Mutating a minibinder against a Desulfobulbus alkaliphilus response regulator

The target is a response regulator from Desulfobulbus alkaliphilus, possibly just one domain of the protein.

Target sequence: MRILLVDDEEELVSAMAERLTLRGLSVDWARTAEQALEMVQYRDYEVAVVDIKMPKVSGLELKKRLEAIRPSLRFIFMSGHKSANVLADTQGELSDSNYYLLKPLDINHLLYKINELTSGSGR

Starting minibinder: PPSPAERRAIVRRLERILEEDFAGSGAYPDPLTALVIVLRFRRRNPGASLEDAYRRVVRIVRRVMAR

Backbone model:
């Protein structure tokens, strides 16, 4: 199973990637929306874990662009507690194709959600 | 590379740092993810102290929380 992590904080995202790799996942990471868009053109990912608050391109805008390239890609969003409050107000609930987590994540909780999205439920 | 005992000591120090500095925020990396950051920092900066590595973790967490 191949996962894409997207977060502009390189030291955090690469550490999370290492931890998920030790748990048996194939994990790539990107620091920018542009890098993520390039990567999905050349590799199939099952889940993208995306920071909502990134410079220039929000995680939600990145989701729209990634879905245009890879319609079957599933999403988990990461946000700080202040950003989660604003986003939760605008969405009200998790969407049919979206999943939402507060940063920073417990790796075990993230693994649980990744497995939930990819366990053959389709959703 | 640190021994299992040294790794445990680093994790316990990270737990204290993260709890003392950020427990009220509800948003910081788990200590095992922070351990990875510490170990990578030391590998990339062999002259740096453990306290330098801990300061690096705190700086990263503050940036995450500021967003």
């Amino acid at each position: 199973m191949r996962i894409l992590l997207v977060d502009d904080e390189e030291e955090l995202v690469s550490a999370m990637a290492e931890r998920l790799t030790l748990r048996g996942l194939s994990v790539d990471w990107a620091r920018t929306a542009e890098q993520a868009l390039e990567m999905v053109q050349y590799r199939d990912y099952e889940v993208a874990v995306v920071d909502i608050k990134m410079p220039k391109v929000s995680g939600l805008e990145l989701k729209k662009r990634l879905e245009a390239i890879r319609p079957s890609l599933r999403f988990i969003f990461m946000s700080g507690h202040k950003s989660a409050n604003v986003l939760a107000d605008t969405q009200g609930e998790l969407s049919d194709s979206n999943y939402y987590l507060l940063k920073p994540l417990d790796i075990n909780h993230l693994l649980y959600k990744i497995n939930e999205l990819t366990s053959g439920s389709g959703r | 590379p640190p021994s299992p005992a040294e790794r445990r000591a680093i994790v316990r120090r990270l737990e204290r740092i993260l709890e003392e500095d950020f427990a009220g925020s509800g948003a910081y990396p788990d200590p095992l993810t922070a351990l990875v950051i510490v170990l990578r920092f030391r590998r990339r900066n062999p002259g740096a102290s453990l306290e330098d590595a801990y300061r690096r973790v705190v700086r990263i967490v503050r940036r995450v929380m500021a967003r």

All structures and binding effects described here are predicted by computation, not measured in a laboratory.

The first design changes T to Q at position 33, in the binder's second helix, where threonine lies against the target's A15 and M16 and hydrogen-bonds to its R19. Computed binding drops sharply, and the starting design remains the incumbent. The binder can no longer be placed reliably. Glutamine also forms hydrogen bonds, but is probably too long for this close approach to the target's helix.

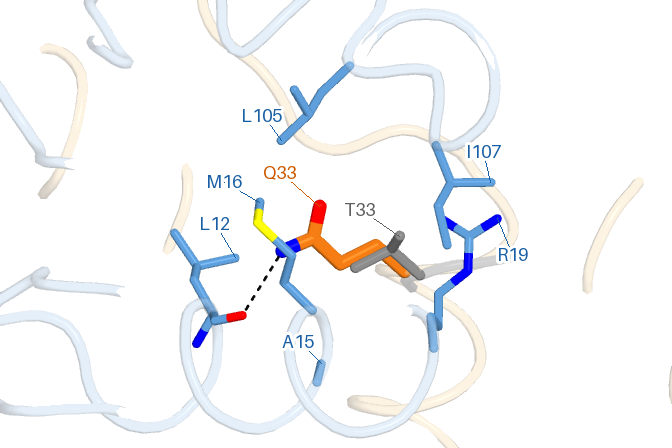
T to Q at position 33 near target A15, M16 and R19, with the old side chain gray, the new one orange and the target's residues blue. Here and below, any dashes link polar atoms that lie close in one sampled model; the text goes by what most predictions agree on, which may be fewer bonds.

In the third helix, the next mutation is V to A at position 64, a valine that rests against the target's E9. Predicted binding is essentially unchanged, so valine stays. Alanine only grazes target E9 and L12, while binder I60 picks up L12 and I37 loses target A15. These small shifts may cancel out.

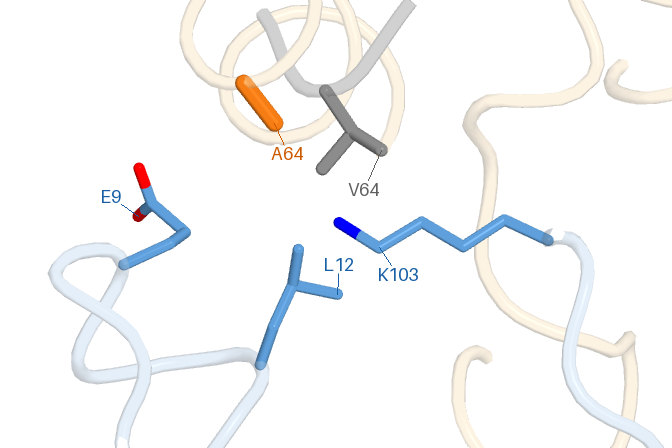
V to A at position 64, with target E9, L12 and K103.

The same helix takes V to F at position 61, where valine has no consistent contact with the target. This design is a better predicted binder and becomes the incumbent. Phenylalanine reaches target L105, and binder I37 and R67 gain contacts with target E11 and K53, respectively. The larger ring probably covers nonpolar surface that valine is too short to reach.

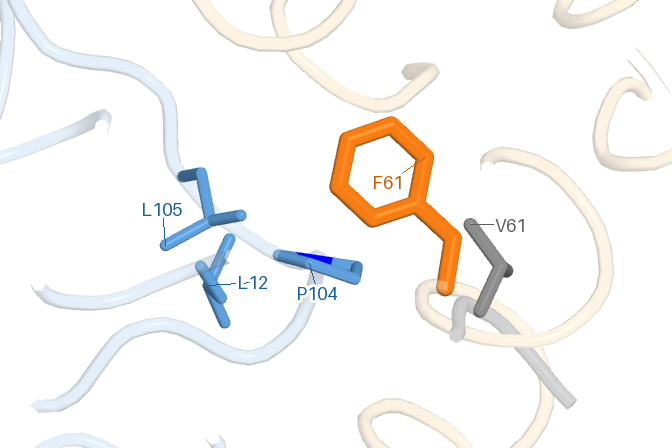
V to F at position 61, with target L12, P104 and L105.

With F61 carried forward, a design tries V to K at position 36. This second-helix valine sits against the target's A15, E18 and R19. The mutation is predicted to destabilize the complex severely and is dropped. No dependable binding mode emerges. Lysine could in principle pair with E18, but it likely crowds a snug site and brings positive charge close to R19.

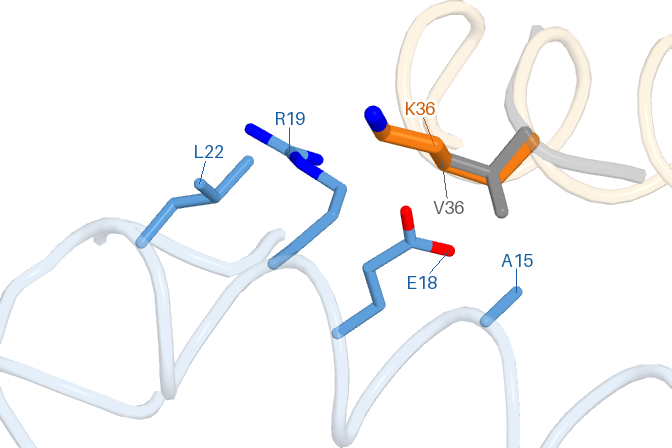
V to K at position 36, with target A15, E18, R19 and L22.

One turn along comes R to M at position 40. The arginine touches and hydrogen-bonds to target S14 and forms a salt bridge with E18. Computed binding holds about level, and the incumbent stands. Methionine lies against target S14 and A15, while binder T33, I37 and R67 each lose a contact. Nonpolar contact can apparently stand in for the arginine's polar bonds.

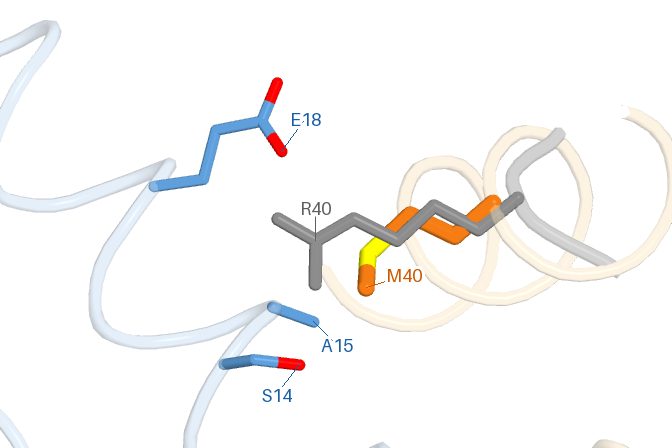
R to M at position 40, with target S14, A15 and E18.

Another design makes T to D at position 33, where the incumbent's threonine touches target A15 and hydrogen-bonds to R19. It is a far poorer predicted binder, so threonine stays. The position of the binder becomes uncertain, even though aspartate might seem a natural partner for R19. Taken with the glutamine result, this suggests that the site needs a compact, partly nonpolar side chain.

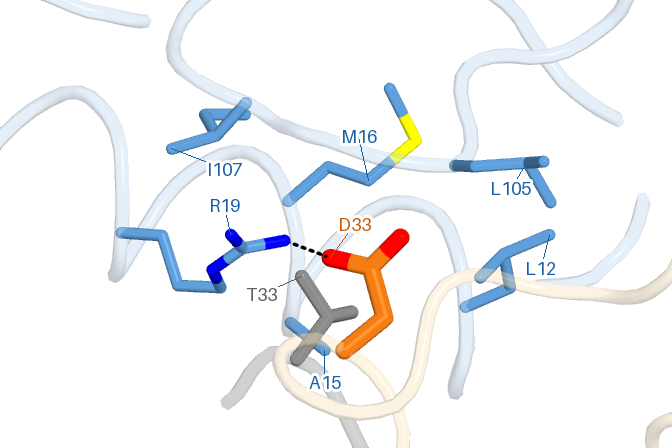
T to D at position 33, with target A15, M16, R19 and nearby residues.

In the loop before the second helix, the mutation is D to N at position 30. Aspartate forms a salt bridge with target R19 and a hydrogen bond to the backbone of I107, but also sits near the like-charged D106. The change is predicted to impair binding greatly and is not kept. There is no trustworthy complex to inspect. Since asparagine is nearly the same size, the negative charge probably matters more than any repulsion from D106.

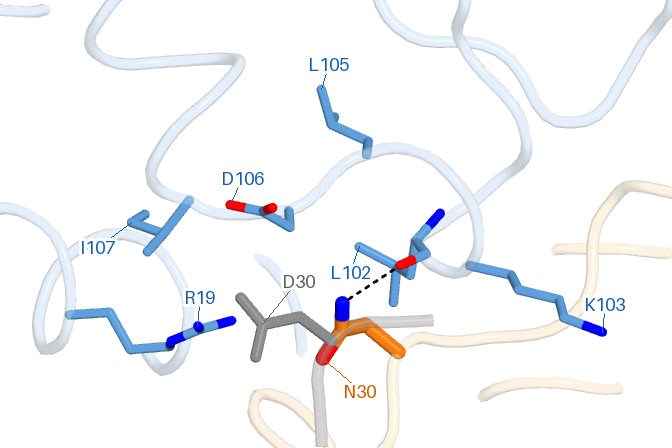
D to N at position 30, with target R19, D106, I107 and nearby residues.

Next is R to I at position 63, a third-helix arginine that forms a salt bridge with the target's E9. Computed binding goes down, leaving the incumbent in place. Isoleucine makes no lasting contact with the target. A new contact between binder A27 and target L102 apparently does not make up for the lost charge pair.

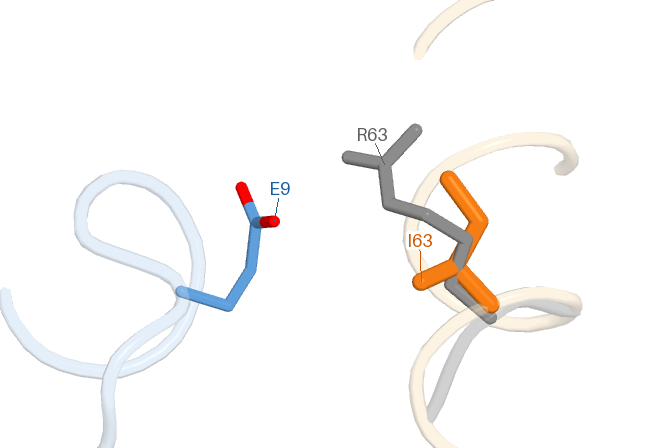
R to I at position 63, with target E9.

A design then makes I to V at position 37, where isoleucine in the second helix leans on target E11 and A15. The mutation is predicted to destabilize the complex, and isoleucine is retained. Valine, one carbon smaller, only brushes those two residues, so looser packing is the likely cost. Binder R67 also comes near the like-charged target K103.

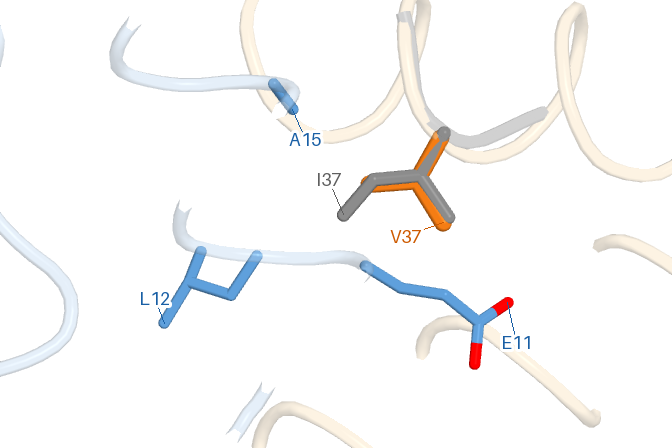
I to V at position 37, with target E11, L12 and A15.

The following mutation is F to Y at position 61, whose ring contacts target L105. Predicted binding stays about the same, and phenylalanine is kept. Tyrosine gives up L105 and lightly touches L12, while the backbone of binder S25 gains a hydrogen bond to target H81. Either aromatic ring seems acceptable, so the particular contact with L105 may be dispensable.

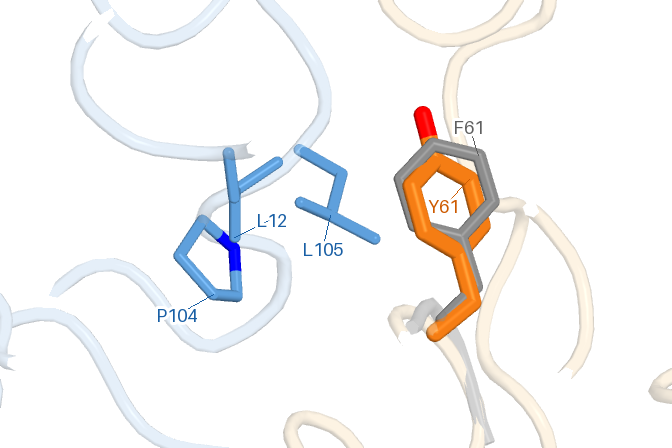
F to Y at position 61, with target L12, P104 and L105.

The same phenylalanine, still against target L105 in the incumbent, is next changed from F to E at position 61. Computed binding falls steeply, and the design is set aside. It settles into no reliable arrangement with the target. A carboxylate is probably costly to bury beside a nonpolar patch that accepts valine and both aromatics.

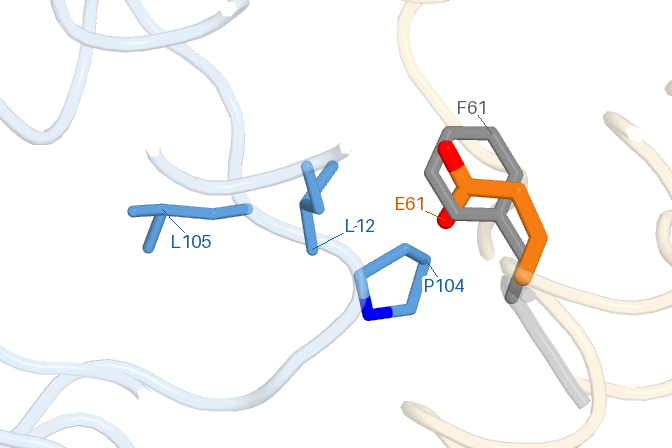
F to E at position 61, with target L12, P104 and L105.

One design combines T to D at position 33, V to M at position 36, R to H at position 63 and A to W at position 66. On the target, the threonine contacts A15 and R19, the valine A15, E18 and R19, and the arginine E9, while the third-helix alanine just skims K82. Together the mutations are predicted to impair binding severely, and none is kept. The binder's placement is unresolved. Aspartate at 33 does comparable harm alone, so the other three cannot be judged.

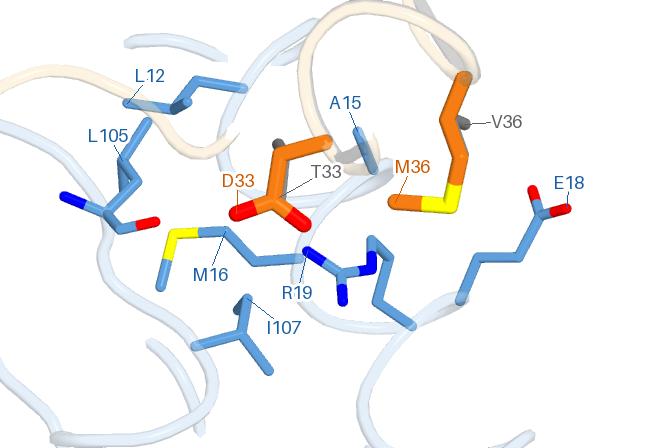
T to D at position 33 and V to M at position 36, laid onto the earlier design's pose, with target A15, M16, E18, R19 and nearby residues.

The arginine paired with target E9 is changed from R to A at position 63. The result is a poorer predicted binder, and arginine stays. Alanine has no steady hold on the target, and binder I37 loses its contact with target E11. Both a bulky and a small nonpolar replacement fall short, which points to the salt bridge as the useful feature.

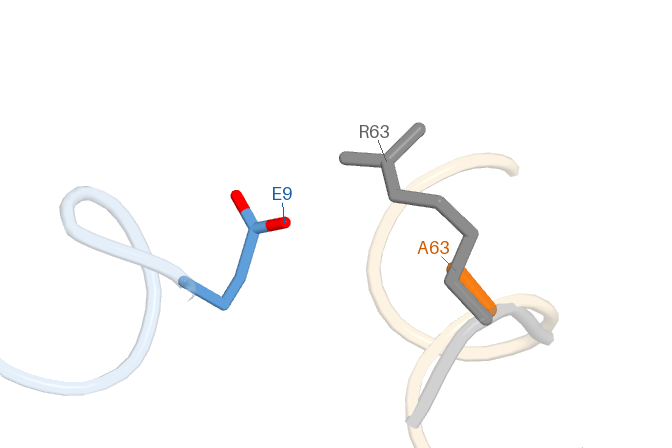
R to A at position 63, with target E9.

Near the end of the third helix comes M to R at position 65, where methionine lies against the target's P104. This mutation is predicted to stabilize the complex, and the design becomes the incumbent. Arginine keeps the P104 contact, and its backbone hydrogen-bonds to that of target H81. Binder F22 and D30 gain contacts with target P104 and I107, respectively, while T33 loses its hydrogen bond to R19 and R67 leaves K53. Because the new bond involves only backbone atoms, the benefit may come from a subtle reseating of the binder.

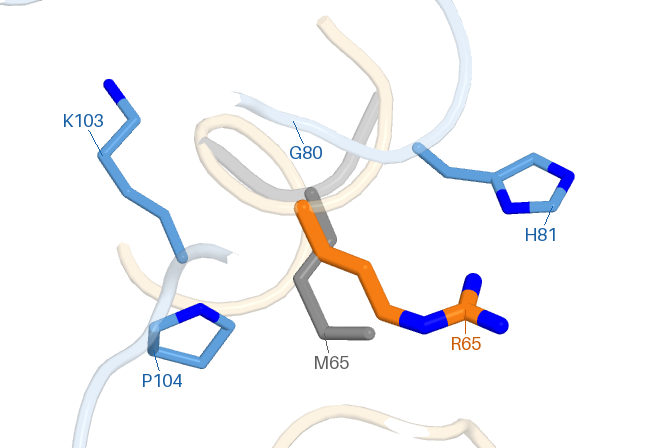
M to R at position 65, with target G80, H81, K103 and P104.

On the background of F61 and R65, a design combines G to V at position 26, A to V at position 27, R to K at position 40 and R to I at position 56. In the binder's loop, the glycine grazes target L102 and the alanine touches P104. R40 bonds to target S14 and E18, and the third-helix R56 forms a salt bridge with E11. Computed binding goes far down, and the incumbent is unchanged. No credible docking is found. Crowding in the loop or the loss of a partner for E11 could contribute, but no single mutation can be blamed.

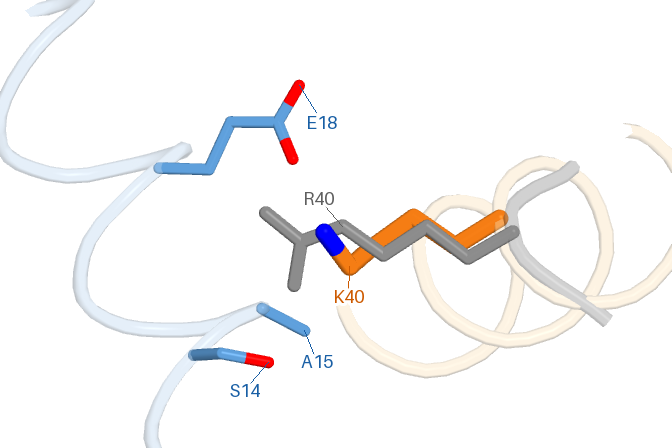
R to K at position 40, with target S14, A15 and E18.

Another combination is V to A at position 11, D to V at position 21, A to P at position 27 and R to H at position 56. The first two residues, in the binder's first helix, have no regular target contact, while A27 touches target P104 and R56 pairs with E11. The set is predicted to improve binding, and all four mutations enter the incumbent. Positions 11 and 21 still make no steady contact, proline lightly touches target L102, and histidine hydrogen-bonds to E11. Binder R44 gains a salt bridge with E11, the S25 backbone bonds to target H81, and T33 regains its bond to R19, though F22, D30 and R67 each lose a contact. Sharing E11 between H56 and R44 may help, but the gain cannot be assigned to one mutation.

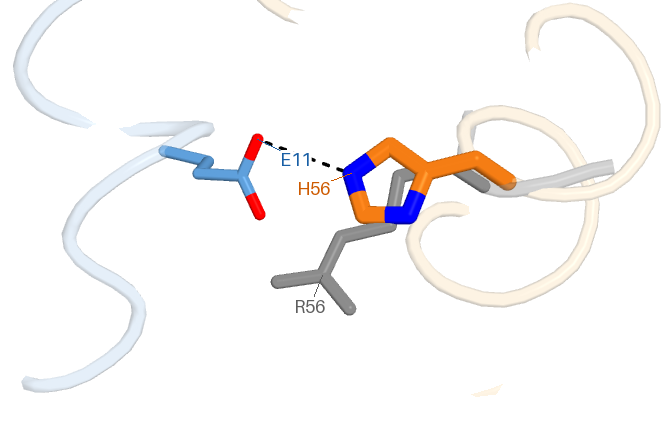
R to H at position 56, with target E11.

This design is the best overall, a far better predicted binder than the start, with a confidently modelled interface. It carries A11, V21, P27, H56, F61 and R65.

Final minibinder: PPSPAERRAIARRLERILEEVFAGSGPYPDPLTALVIVLRFRRRNPGASLEDAYRHVVRIFRRVRAR

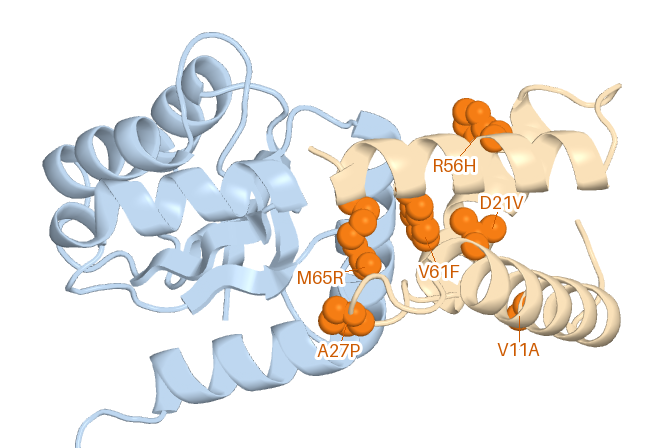
The whole final complex, with the target pale blue, the binder pale orange and side chains that differ from the start as orange spheres.

Against the target helix bearing A15 and R19, the predictions favor a negative charge at binder position 30, a compact threonine at 33, valine at 36 and the full reach of isoleucine at 37. At the target's acidic residues, they favor arginine at 63 for E9, and the best design meets E11 with H56 and R44. Toward target P104 and L105 they favor an aromatic ring at 61, which rests on P104 in the final model, and arginine at 65, which lies along H81 and L102 to P104. Position 40 tolerates methionine, and 64 tolerates alanine. They disfavor removing the charge at 30 or 63, shortening 37, placing glutamine at 33, and introducing aspartate at 33, lysine at 36 or glutamate at 61.